# Replacing residues in a minibinder against a CENP-V/GFA protein

The starting design is a 67-residue minibinder modelled against a CENP-V/GFA domain-containing protein from Roseobacteraceae.

Target, possibly one domain of the protein: MSDTCKLSCTCGQMQWHIKAGADGRHLICYCPDCQTGTRHLGKQDSYLTDGGTQIFQTTPDNFVIDQGAEHLGLMRLGPKGLFRWYATCCDTPIANTLPSPTLPFVGAVLPAGTDHFGRATCHANTDSATKKIRQRGVPGAVYSLFWRAAKALISGKDKLRPFFNPDKTPVVAPKVLTLEERNSARP

Starting binder: DEFFFSKKELLFFAKLFASQFLDEDELKKLMKYAKKLSKKELFYFMVRLFQKFMSGDFDEFLKFFKQ

The binder's opening loop lies against the target's Tyr143, Phe146 and Trp147. Its first helix covers the target loop from Leu98 to Leu103, while its third runs along the target's Pro139 and Val142 toward Leu82. Most contacts are hydrophobic, with hydrogen bonds from the binder's Gln20, Gln51 and Phe4 backbone.

All structures and effects here are model predictions, untested by experiment. Each variant is compared with the parent, the best design so far.

## F43V

The binder's Phe43, in the third helix, rests on the target's Pro139 and Tyr143. True or false: valine here is predicted to bind less tightly?

True. Valine keeps no steady contact, and the binder's Tyr44 also leaves the target's Pro139. The short side chain probably cannot span the gap. The parent stays.

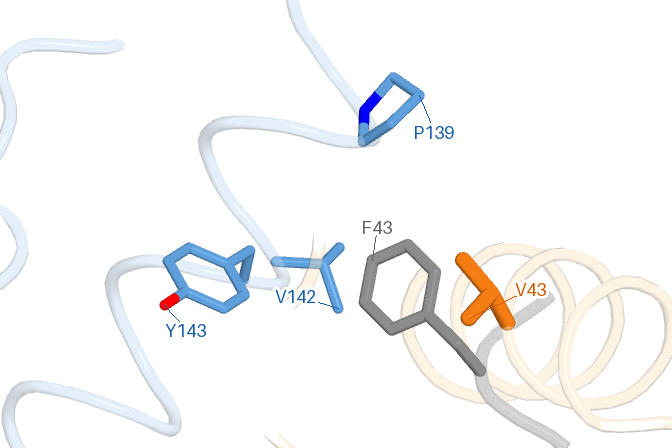
F43V beside the target's Pro139, Val142 and Tyr143, with the old side chain gray, the new one orange and target residues blue. Dashes in these pictures mark polar contacts in a single prediction; the discussion ignores those that don't recur across predictions.

## F21S

The binder's Phe21, in the first helix, lies against the target's Leu98 and Pro99. A colleague expects serine to bind more poorly. Does the prediction agree?

It does, and the parent stays. Serine only grazes the target's Lys80. Being small and polar, it probably leaves the hydrophobic patch uncovered.

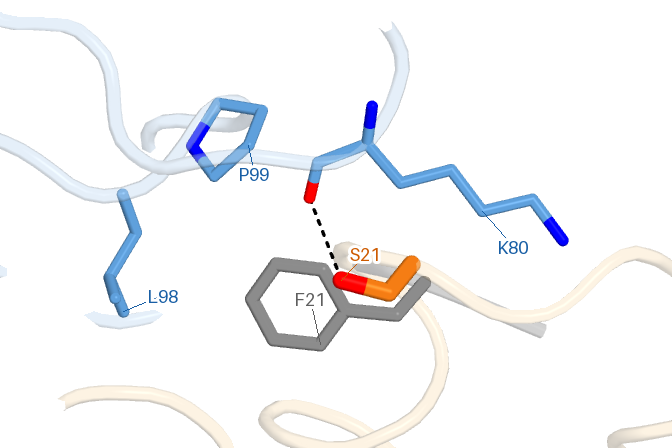
F21S with the target's Lys80, Leu98 and Pro99.

## F21R

Arginine now replaces the same ring on the target's Leu98 and Pro99. Gain, loss or no change in predicted binding?

A loss, so Phe21 remains. Arginine hydrogen-bonds to the backbone of the target's Lys80, but this apparently cannot repay the lost packing. The binder's Gln20 also loses its hydrogen bond to the target's Thr102.

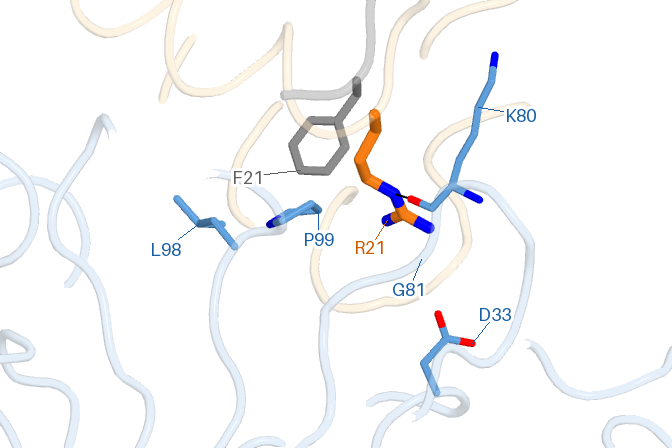
F21R near the target's Lys80, Gly81, Leu98 and Pro99.

## F17L

The binder's Phe17, in the first helix, touches the target's Leu98 and Leu103. Would skipping the leucine variant mean missing a better binder?

No, predicted binding is about the same, and the parent stays. Leucine keeps only the contact with the target's Leu103, suggesting that a smaller hydrophobic group suffices.

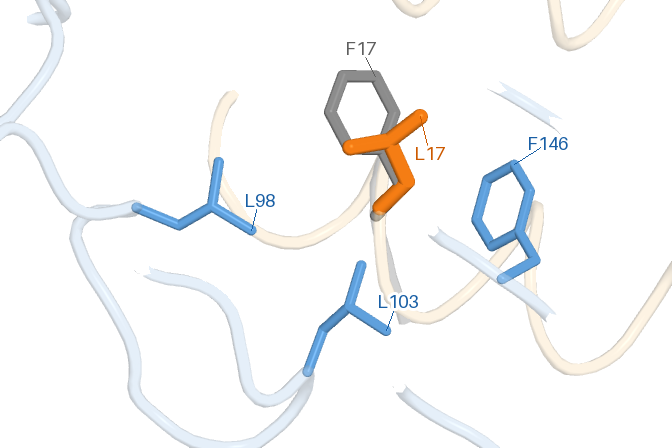
F17L with the target's Leu98, Leu103 and Phe146.

## F50P

The binder's Phe50, in the third helix, meets the target's Phe105, Val142 and Leu145. True or false: proline is predicted to weaken binding?

True, and it is set aside. Proline touches only the target's Val142, and the binder's Tyr44 and Val47 lose contacts too. Lacking a backbone NH, proline may disturb the helix.

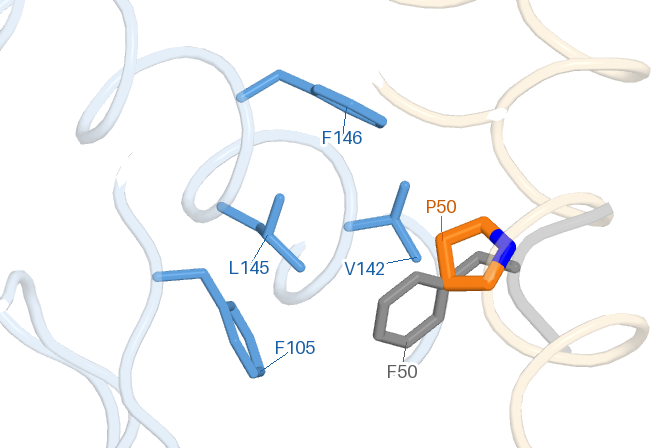
F50P among the target's Phe105, Val142, Leu145 and Phe146.

## L16F

The binder's Leu16, in the first helix, sits on the target's Thr102 and Leu103. Is a colleague right to expect poorer binding with phenylalanine?

Yes, predicted binding is far weaker, so Leu16 stays. The ring keeps the target's Thr102 but loses Leu103, and the hydrogen bond from the binder's Gln20 to Thr102 disappears. This particular shape may fit the loop poorly.

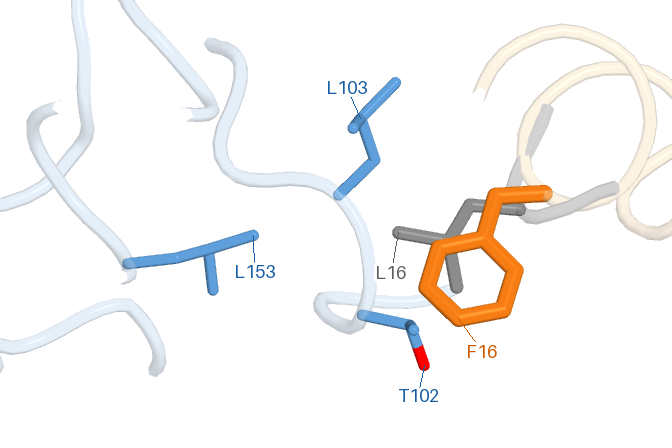
L16F with the target's Thr102, Leu103 and Leu153.

## F53V

The binder's Phe53, in the third helix, leans on the target's Leu82. Does valine bring a predicted gain, loss or no change?

Essentially no change, and the parent stays. Valine has no steady target contact, so the ring probably contributes little. The binder's Gln20 again loses its bond to the target's Thr102, so that loss alone need not be costly.

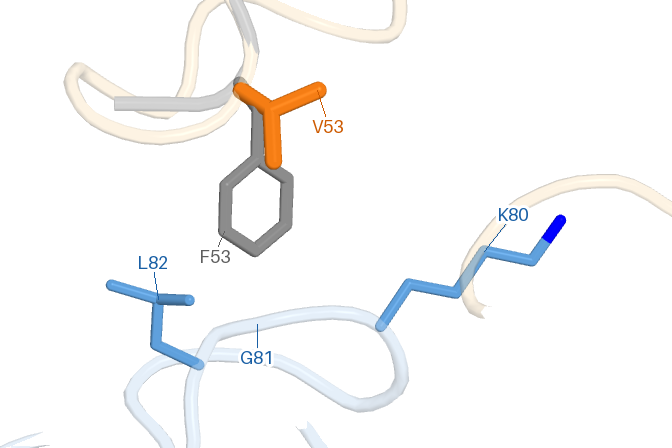
F53V beside the target's Lys80, Gly81 and Leu82.

## M54R

The binder's neighbouring Met54 also touches the target's Leu82. Would leaving out the arginine variant cost us a better binder?

No, its predicted binding is far weaker, and it is dropped. Arginine gives up that packing and only brushes target residues such as Cys31, Asp33 and Asn125. A charged group probably suits this hydrophobic spot poorly.

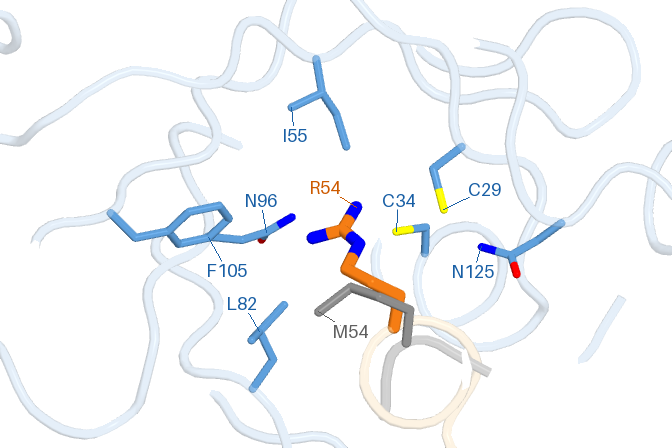
M54R amid target residues including Cys29, Cys34, Leu82, Phe105 and Asn125.

## S55A

The binder's Ser55, late in the third helix, grazes the target's Cys31 and Asn125. True or false: alanine is predicted to bind less tightly?

False; predicted binding tightens, and S55A becomes the parent. Alanine nestles against the target's Cys31, and the binder's Met54 gains the target's Phe105, though its Gln51 leaves the target's Val138. A nonpolar side chain that favors helices probably seats this end better.

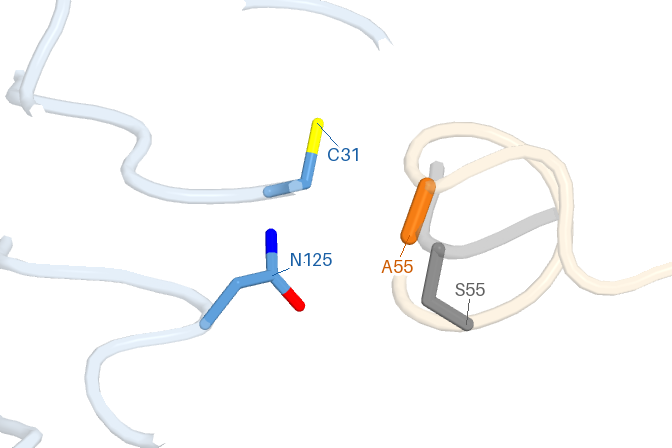
S55A with the target's Cys31 and Asn125.

## F21Y

In this parent, the binder's Phe21 covers the target's Leu82, Leu98 and Pro99. A colleague thinks tyrosine will bind more poorly. Is that the prediction?

Yes, by a wide margin, so Phe21 stays. Tyrosine touches the target's Lys80 and Pro99 but loses both leucines. Its hydroxyl may force the ring off the patch, consistent with the losses from polar serine and arginine.

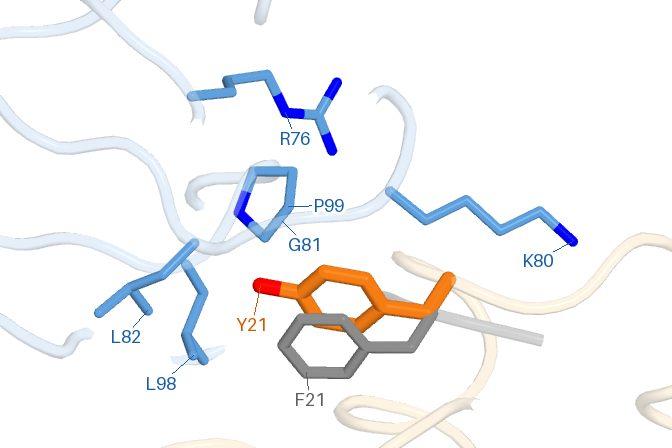
F21Y near the target's Lys80, Leu82, Leu98 and Pro99.

## F50V

Valine replaces the binder's Phe50, which touches the target's Phe105, Val142 and Leu145. Gain, loss or no change in predicted binding?

A gain, and the parent now carries S55A+F50V. Valine contacts the target's Val142 and Phe146, while the binder's Gln51 regains the target's Val138 and its Met54 reaches the target's Leu98. A smaller side chain may let the helix settle, without the backbone penalty of proline.

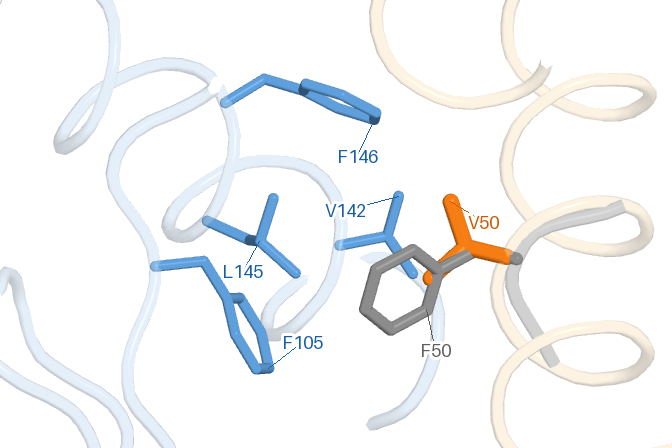
F50V among the target's Phe105, Val142, Leu145 and Phe146.

## D1Q

Asp1, at the tip of the binder's opening loop, has no steady target contact. Would passing over glutamine mean missing a better binder?

No, predicted binding is comparable, and the parent stays. Glutamine skims the target's Tyr143, while the binder's Phe3 loses that contact. The terminus probably matters little.

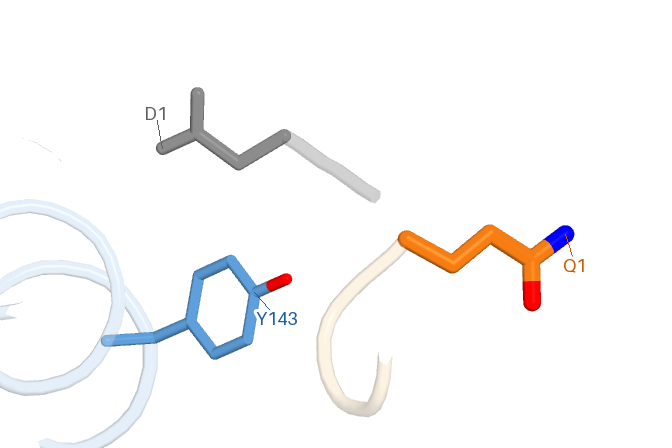
D1Q near the target's Tyr143, with the old binder laid onto the new pose.

## D1S

Serine replaces the same loosely placed binder Asp1. True or false: predicted binding falls?

False; it is roughly equal, and Asp1 stays. Serine also just skims the target's Tyr143, suggesting that neither charge nor length counts for much here.

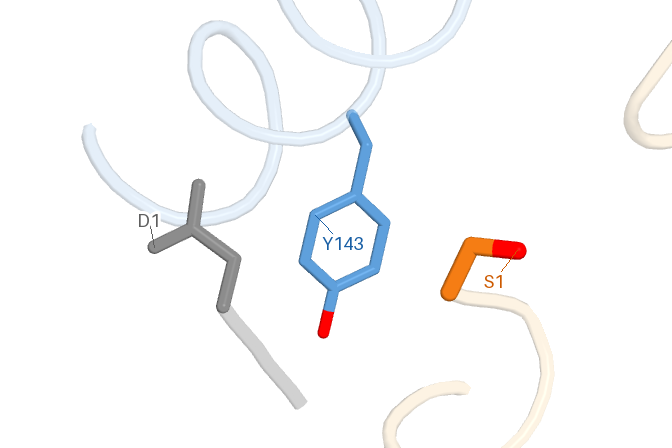
D1S near the target's Tyr143, with the old binder laid onto the new pose.

## G56K

The binder's Gly56, in the loop after the third helix, lies just within reach of the target's Asp33. Is a colleague right that lysine should bind more poorly?

Yes, according to the prediction, so glycine stays. Lysine forms a salt bridge with the target's Asp33 but approaches its like-charged Arg182, and the binder's Ala55 and Met54 each lose packing. Repulsion or the loss of glycine's flexibility may outweigh the bridge.

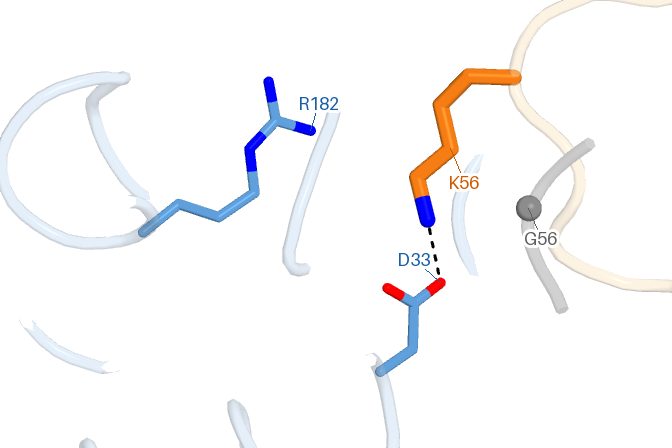
G56K with the target's Asp33 and Arg182, the old binder laid onto the new pose.

## L16W

Tryptophan replaces the binder's Leu16 on the target's Thr102 and Leu103. Is a gain, loss or no change predicted?

No real change, and the parent stays. Tryptophan keeps both contacts, hydrogen-bonds to the backbone of the target's Thr102 and reaches its Pro104, Phe146, Ala149 and Leu153. Contacts lost by the binder's Phe3, Phe4 and Phe5 may offset this. Evidently, size alone does not explain the phenylalanine result.

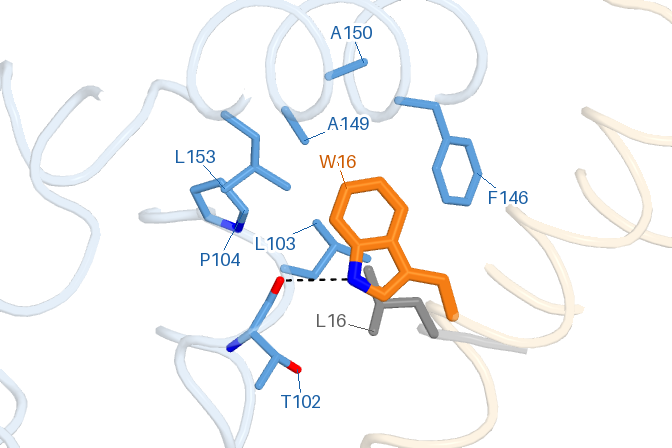
L16W with target residues including Thr102, Leu103, Phe146 and Leu153.

## M54L

The binder's Met54 now touches the target's Leu82, Leu98 and Phe105. Would dropping the leucine variant sacrifice a better binder?

No, predicted binding is similar, and Met54 remains. Leucine holds on to the target's Leu82 and Phe105. Unlike arginine, it preserves the hydrophobic character this site seems to need.

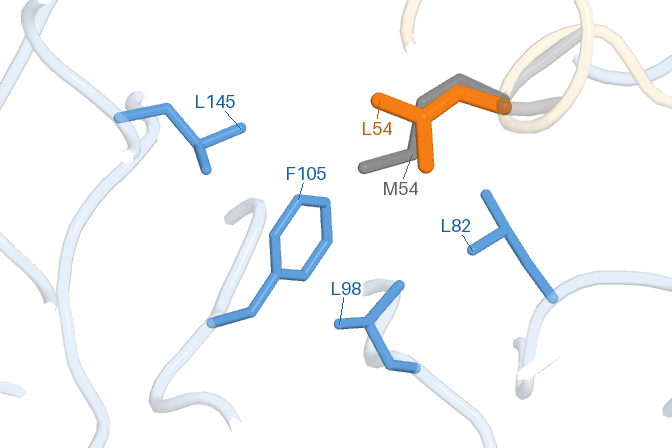
M54L with the target's Leu82, Leu98, Phe105 and Leu145.

## M46F

The binder's Met46, in the third helix, rests on the target's Phe146. True or false: phenylalanine is predicted to bind less tightly?

True, so Met46 stays. The ring keeps that contact and adds the target's Val142, while the binder's Phe4 leaves the target's Trp147. The contacts do not clearly explain the decline.

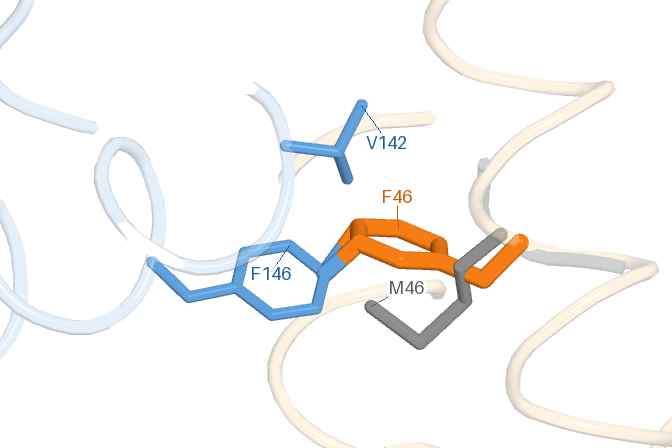
M46F beside the target's Val142 and Phe146.

## The resulting design

The best design carries S55A+F50V. It is predicted to bind far better than the start, with a confidently modelled interface.

Final binder: DEFFFSKKELLFFAKLFASQFLDEDELKKLMKYAKKLSKKELFYFMVRLVQKFMAGDFDEFLKFFKQ

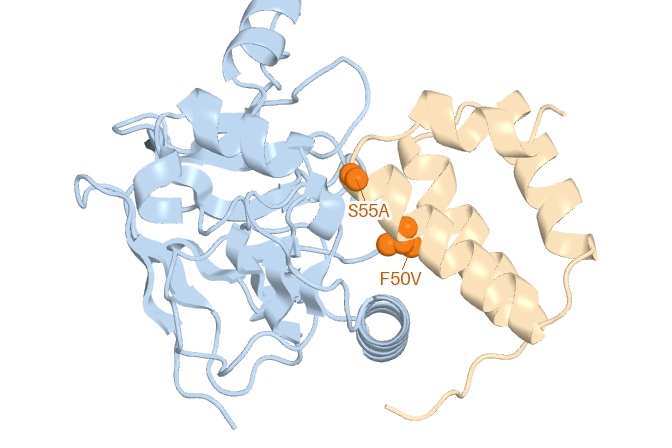
The final complex, target pale blue and binder pale orange, with the side chains changed by S55A+F50V as orange spheres.

## What this target wants

The predictions favor hydrophobic side chains matched in shape to each site. On the binder, they favor phenylalanine at 21 over the target's Leu82, Leu98 and Pro99, and at 43 over its Pro139 and Tyr143. Along the third helix they prefer methionine at 46, compact valine at 50, methionine or leucine at 54 and alanine at 55, followed by glycine at 56.

Binder position 16 accepts leucine or tryptophan, 17 accepts leucine, and 1 and 53 tolerate the changes tried. The binder's Phe3 to Phe5, Phe13, Tyr44, Val47 and hydrogen-bonding Gln20 and Gln51 also line the interface, but are never replaced here.

The predictions disfavor polar groups at binder position 21, even tyrosine's hydroxyl, along with arginine at 54, lysine at 56, proline at 50, valine at 43 and phenylalanine at 16 or 46. An added hydrogen bond or salt bridge does not ensure better predicted binding when packing is lost in exchange.